The target was the restriction endonuclease type IV Mrr domain-containing protein from Halorubraceae.

Target sequence: MNEEQVTEAVEEYLEREGWTMFAVDYPTSGSGLRLHPNDREAGTKHSGSIVPDIVAHRDGTVLIVECKPHFDRHDARKLDEVAEGRYSDSLERRVYSTDVREVATALAFPKSDESSVEPELLSQIDSLLLVGDDSLVFEKEA

Starting minibinder sequence: MSIEKLIKKLEKVLEKFEDAFDDEMLEIFEEDLKEAEKKLKEIIKEIEDADDEEEKQLLEEEIEEIQEDFINRFYYQASKYKKKKKKEAAQ

Predicted complex (target, then binder):
Amino acid sequence: MNEEQVTEAVEEYLEREGWTMFAVDYPTSGSGLRLHPNDREAGTKHSGSIVPDIVAHRDGTVLIVECKPHFDRHDARKLDEVAEGRYSDSLERRVYSTDVREVATALAFPKSDESSVEPELLSQIDSLLLVGDDSLVFEKEA
Amino acid sequence: MSIEKLIKKLEKVLEKFEDAFDDEMLEIFEEDLKEAEKKLKEIIKEIEDADDEEEKQLLEEEIEEIQEDFINRFYYQASKYKKKKKKEAAQ
């Protein structure tokens, strides 16, 4: 299962669970939502920025999801920075709701890779979205 | 930068495709435009109130990205609409 297949399954799952998709970063259909760090300097363009695979909103909660074909510790660290509020100003400006009351984070990958998870790297990640057979998504607290 | 010019840019994107979509899709795009206008007005006010040139430049860069975000969301929704219609035709 490649990254695009994981992202598609998660997008469909989140829509069924009532989330509104603000951005889904597919290589062939355009850019996602670029988030800048709060300490960004003018003229630095994309330095320190991230483009999450999914940005979704439901009832005042913004959910940031990184989707990969395997568990990826780099993505876990990226989501830690999101959870710590490094991109909070950018999120508030770019997500068109009047207020962002909560930011939640999720890491998504194939269920077959669950055994590769390093639990100590999930301390600030709210959930795992495990993609199983027939693109079924299992949501699990991290 | 004038809020009217910014909104006209976004309205022009909608106009290019308005005949290709049904009323449901047009309502979604009009709601997205209203939200984008609200965010742009907030940022324009912050620029007017800012004393720091670096802050003003950062806010101006953000305006450009808000416009790009609206356009990207429009094309994302158009792509999903085409997929939905293709599935319905195959059934």

However plausible they seem, all structures and binding effects here were computed, not measured.

The first swap, E65→M, left the binder's predicted hold on the target about as it was. On binder helix 3, E65 had hydrogen-bonded to target H36 and formed a salt bridge with target R94. Methionine lost both bonds but still packed against both residues, which may have been enough. The starting design remained the parent, the best design so far and the base for the next mutant.

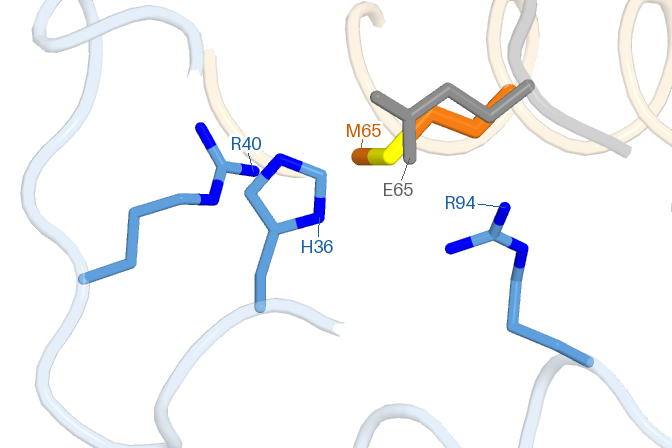
E65→M beside target H36, R40 and R94, with the old side chain gray, the new one orange and target residues blue. These views use one predicted model apiece and draw its polar contacts as dashes; only those that persist from model to model count as bonds in the text.

With L59→V, the modelled interface was likely on a par with the parent's. Both leucine and valine at this helix 3 position only grazed target R93, so the shorter side chain had little contact to lose.

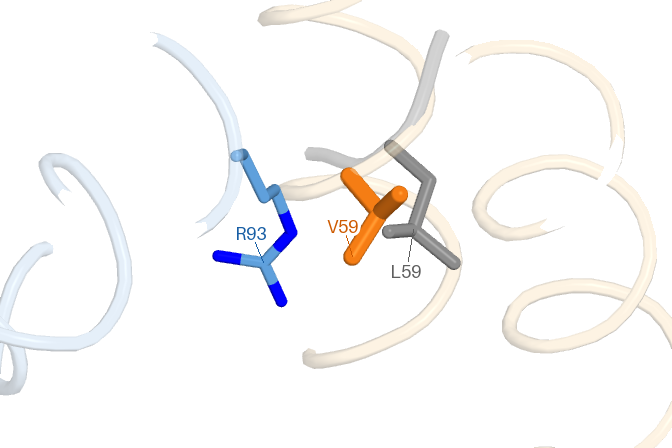
L59→V beside target R93.

When I43→T went into the binder, predicted affinity rose. Isoleucine on helix 2 had made no lasting contact with the target, whereas threonine hydrogen-bonded to target R93, and binder E62 gained a salt bridge to the same arginine. A small hydroxyl group probably suited this charged neighbor better than a hydrocarbon did. This mutant became the parent.

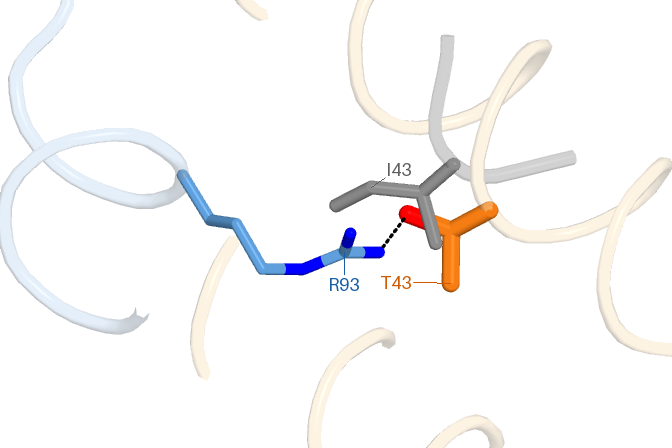
I43→T beside target R93.

In silico, A36→S made no real difference to affinity. Alanine on helix 2 had rested against target Y96, and the more polar serine did not keep that contact, suggesting that it contributed little.

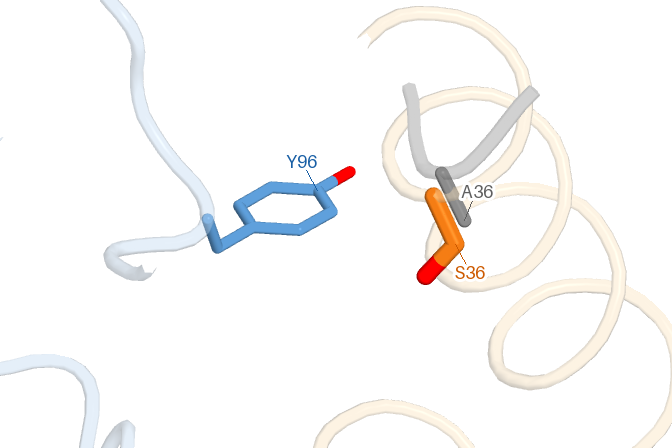
A36→S beside target Y96.

Q57→K left the predicted grip much the same. Glutamine and lysine on helix 3 both lay against target A42, whose methyl side chain offered the new charge no partner.

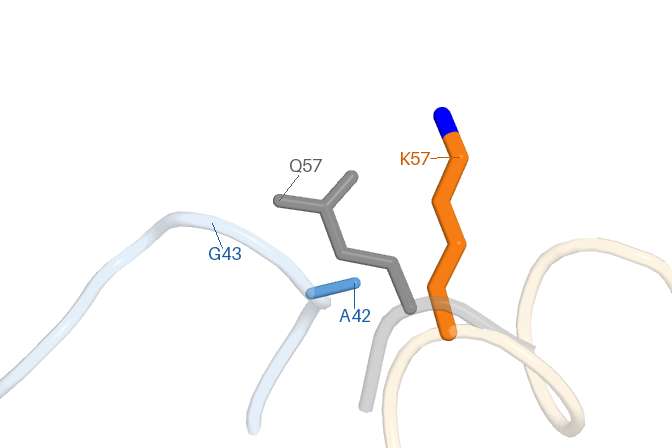
Q57→K beside target A42 and G43.

The interface computed for K39→E was likely far worse than the parent's. On helix 2, K39 had hydrogen-bonded to the backbone of target E92 and R93 while packing against R93 and Y96. The mutant could not be placed reliably on the target, so its contacts were unknown. Glutamate cannot donate hydrogen bonds to backbone carbonyls as lysine does, and its charge may also have repelled target E92.

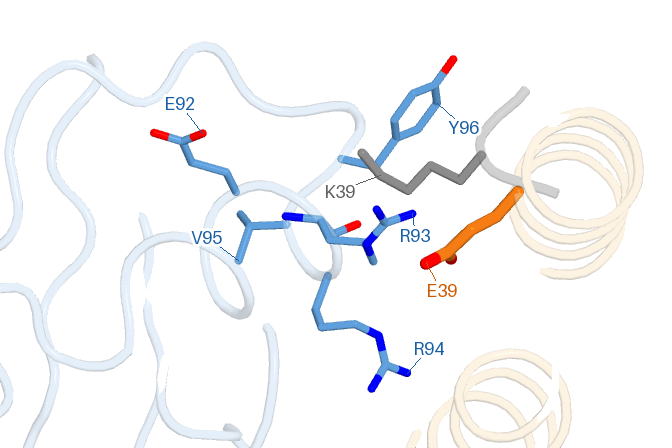
K39→E beside target E92, R93, R94, V95 and Y96.

Putting Y76→N into the binder lowered its predicted affinity. The tyrosine on helix 3 had hydrogen-bonded to target E11 and packed against target M21 and V24. No trustworthy bound arrangement emerged for the mutant, but asparagine was plausibly too short and polar to cover that nonpolar patch.

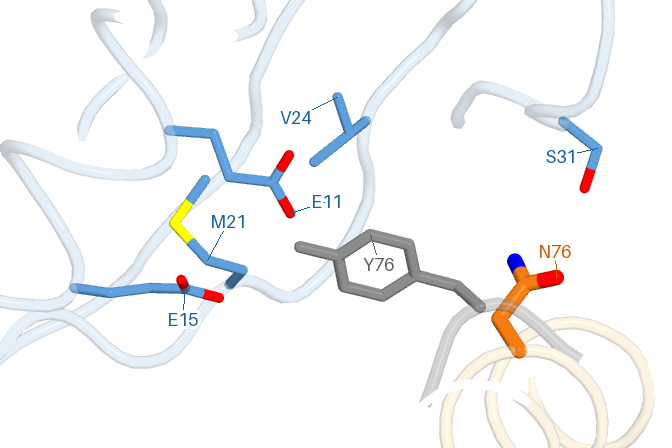
Y76→N beside target E11, E15, M21, V24 and S31.

By computation, A36→G was not expected to alter affinity. Removing the methyl group reduced the packing on target Y96 to a glancing touch. As with serine, the result suggested that this helix 2 contact was dispensable.

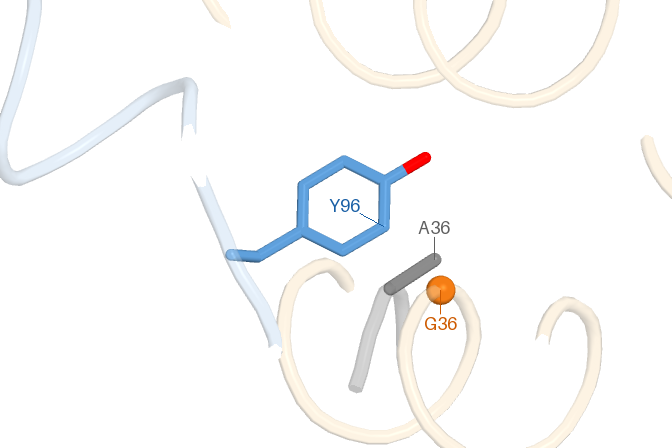
A36→G beside target Y96.

E65→M, now made in the parent carrying T43, again left the modelled hold about unchanged. Methionine kept the packing on target H36 and R94 without the hydrogen bond or salt bridge, and binder D69 gained packing on R94. In both backgrounds, the polar bonds at position 65 appeared replaceable.

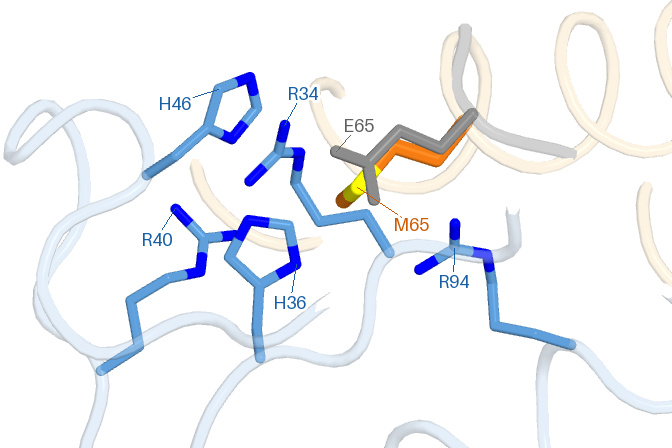
E65→M beside target R34, H36, R40, H46 and R94.

For E54→K, the predicted interface was probably as good as the parent's. On helix 3, E54 had packed against target E41 and A42 and hydrogen-bonded to the A42 backbone, but it also sat near the like charge of E41. Lysine merely brushed A42. Relief from repulsion may have balanced the lost contacts, or neither may have mattered much.

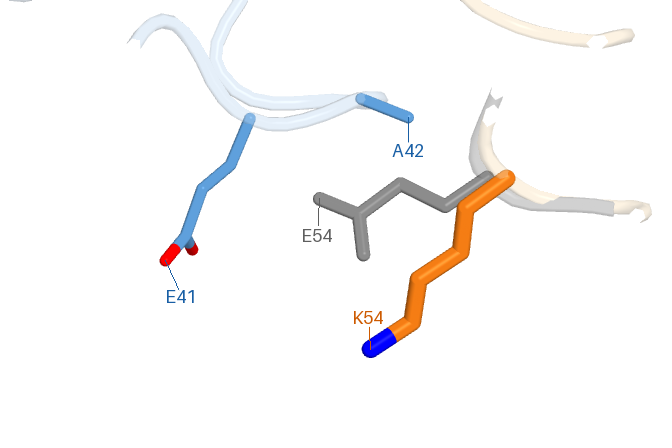
E54→K beside target E41 and A42.

With D69→E in the binder, predicted affinity held. The longer acid on helix 3 kept the salt bridge to target R94, while its packing moved from target Y96 to L33. Either length seemed able to bring a negative charge to the flexible arginine.

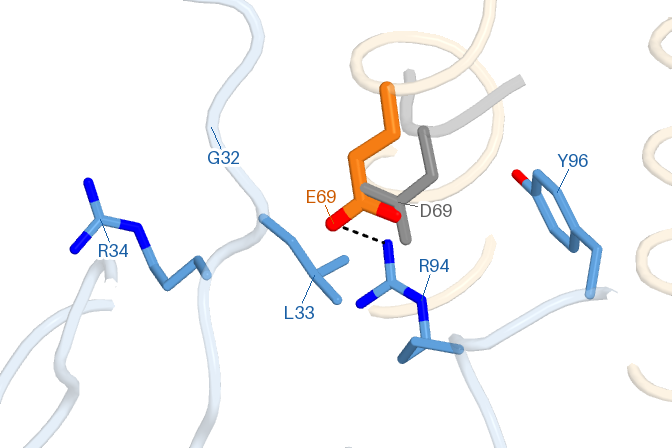
D69→E beside target L33, R34, R94 and Y96.

In silico, E54→Y lowered affinity. The glutamate's contacts with target E41 and A42 gave way to an uncertain binding position. Losing those contacts was unlikely to be the whole cause, since lysine had shed them without penalty. The bulky ring may have been harder to accommodate beside this target loop.

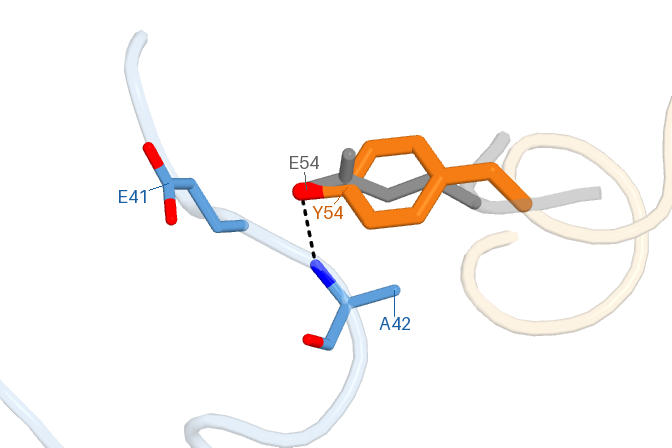
E54→Y beside target E41 and A42.

L58→R loosened the binder's predicted hold. Leucine on helix 3 had packed against target R40 and A42, and the mutant gave no dependable model of the complex. A leucine can lie along the hydrocarbon stem of an arginine, whereas a second arginine probably brought like charges too close together.

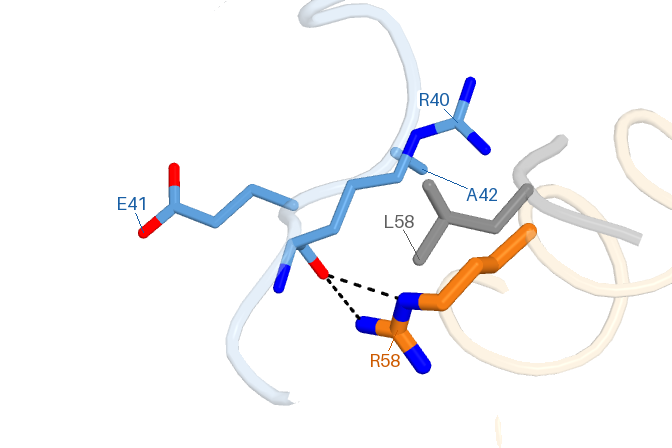
L58→R beside target R40, E41 and A42.

The modelled interface with E46→L was likely equal to the parent's. Glutamate on helix 2 had formed a salt bridge with target R93, and leucine made no persistent contact. The bridge may have been spare because, in the parent, binder T43 and E62 also engaged that arginine.

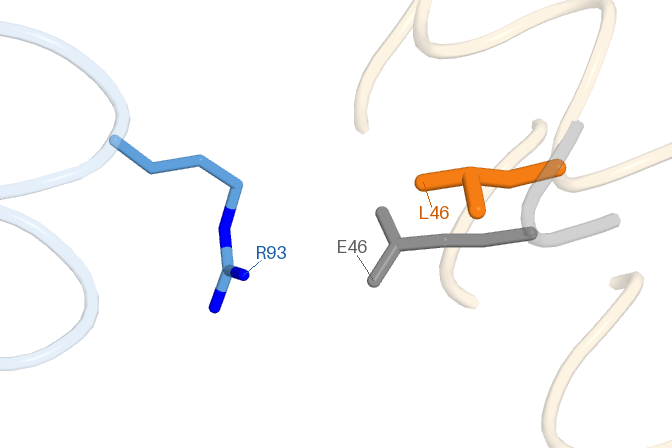
E46→L beside target R93.

When M25→T was introduced, predicted affinity rose. Neither residue at this helix 2 position made steady contact with the target, and the only contact change was a lost salt bridge between binder K80 and target E11. The contacts therefore did not explain the gain. The mutant became the parent, carrying T25 and T43.

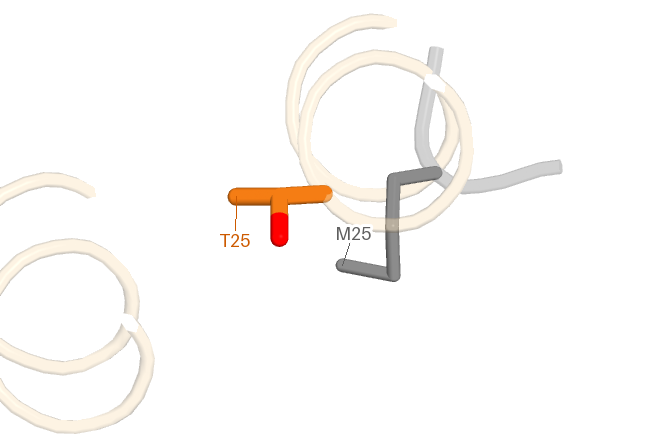
M25→T, with no target residue close enough to be drawn.

By computation, R73→L raised affinity greatly. Arginine on helix 3 had hydrogen-bonded to the backbone of target M21 and F22 and packed against F22 and Y96. Leucine gave up those bonds and settled against target F22, A23 and S31. A compact nonpolar side chain probably fitted this largely hydrophobic stretch of strand better, without the cost of partly burying a charge.

Contacts also shifted elsewhere. Binder K39 gained a salt bridge and a backbone hydrogen bond with target E92, and binder A36 took over from E35 in packing on target Y96. Binder Y76 lost its hydrogen bond to target E11, and binder E65 its packing on target R94. The benefit may thus have extended beyond the leucine's own contacts. This mutant became the parent.

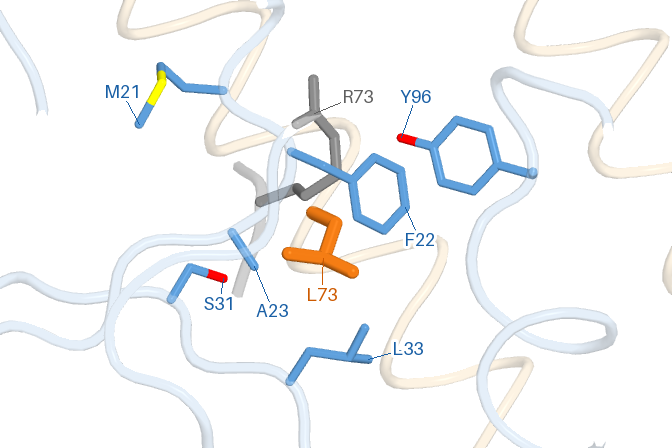
R73→L beside target M21, F22, A23, S31, L33 and Y96.

I71→Q left the predicted hold far looser. Neither side chain at this helix 3 position engaged the target steadily, yet binder L73 lost its packing on target A23, and binder F74 lost its backbone hydrogen bond to target Y96. The salt bridge from binder K39 to target E92 also went. Restored contacts from binder E35 to target Y96 and from binder Y76 to target E11 did not compensate. Isoleucine may have supported the binder's own fold, keeping its neighbors in position in a way that polar glutamine could not.

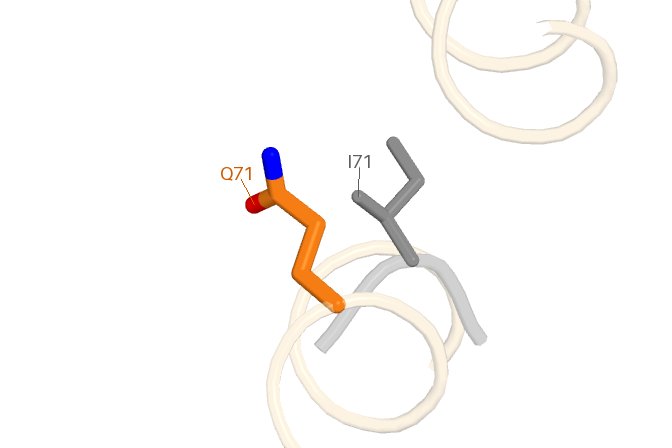
I71→Q, with no target residue close enough to be drawn.

The best design overall was M25→T/I43→T/R73→L. It was predicted to bind far better than the starting design, and its interface was modelled with confidence.

Final sequence: MSIEKLIKKLEKVLEKFEDAFDDETLEIFEEDLKEAEKKLKETIKEIEDADDEEEKQLLEEEIEEIQEDFINLFYYQASKYKKKKKKEAAQ

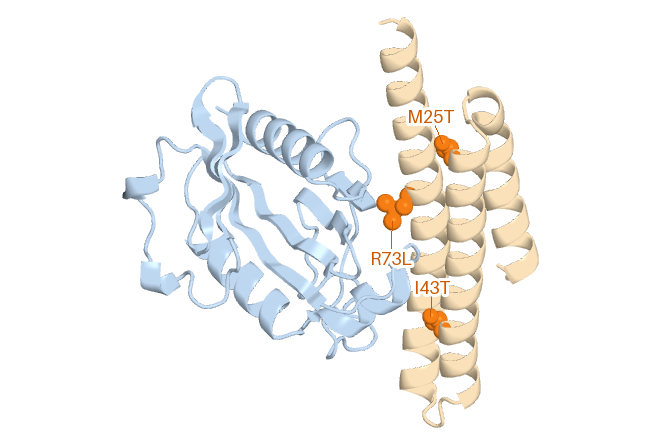
The whole final complex, with the target pale blue, the binder pale orange and side chains that differ from the start as orange spheres.

Taken together, the predictions favored a binder that met the target's arginines with acidic or small polar side chains. In the final model, binder E62, E65 and D69 formed salt bridges with target R94, the first two also reached target R40, and binder E46 paired with target R93. Single acids could be spared at positions 46 or 65, and either acid served at 69. Threonine was preferred to isoleucine at 43, although its hydrogen bond to target R93 was not among the final contacts.

The target's nonpolar surfaces called for hydrophobic partners: leucine at binder position 73 against target F22 and A23, and a large aromatic residue at 76 against target V24. Binder F70 and F74 packed on target Y96, though neither was varied. The predictions also favored lysine at binder position 39, reaching target E92 and Y96, and leucine at 58, against target R40 and A42. Away from direct contact, they favored isoleucine at 71 and, for unclear reasons, threonine at 25. The binder changes to avoid were above all an acid at 39 or polar glutamine at 71, followed by a short polar residue at 76, a positive charge at 58 and a bulky ring at 54.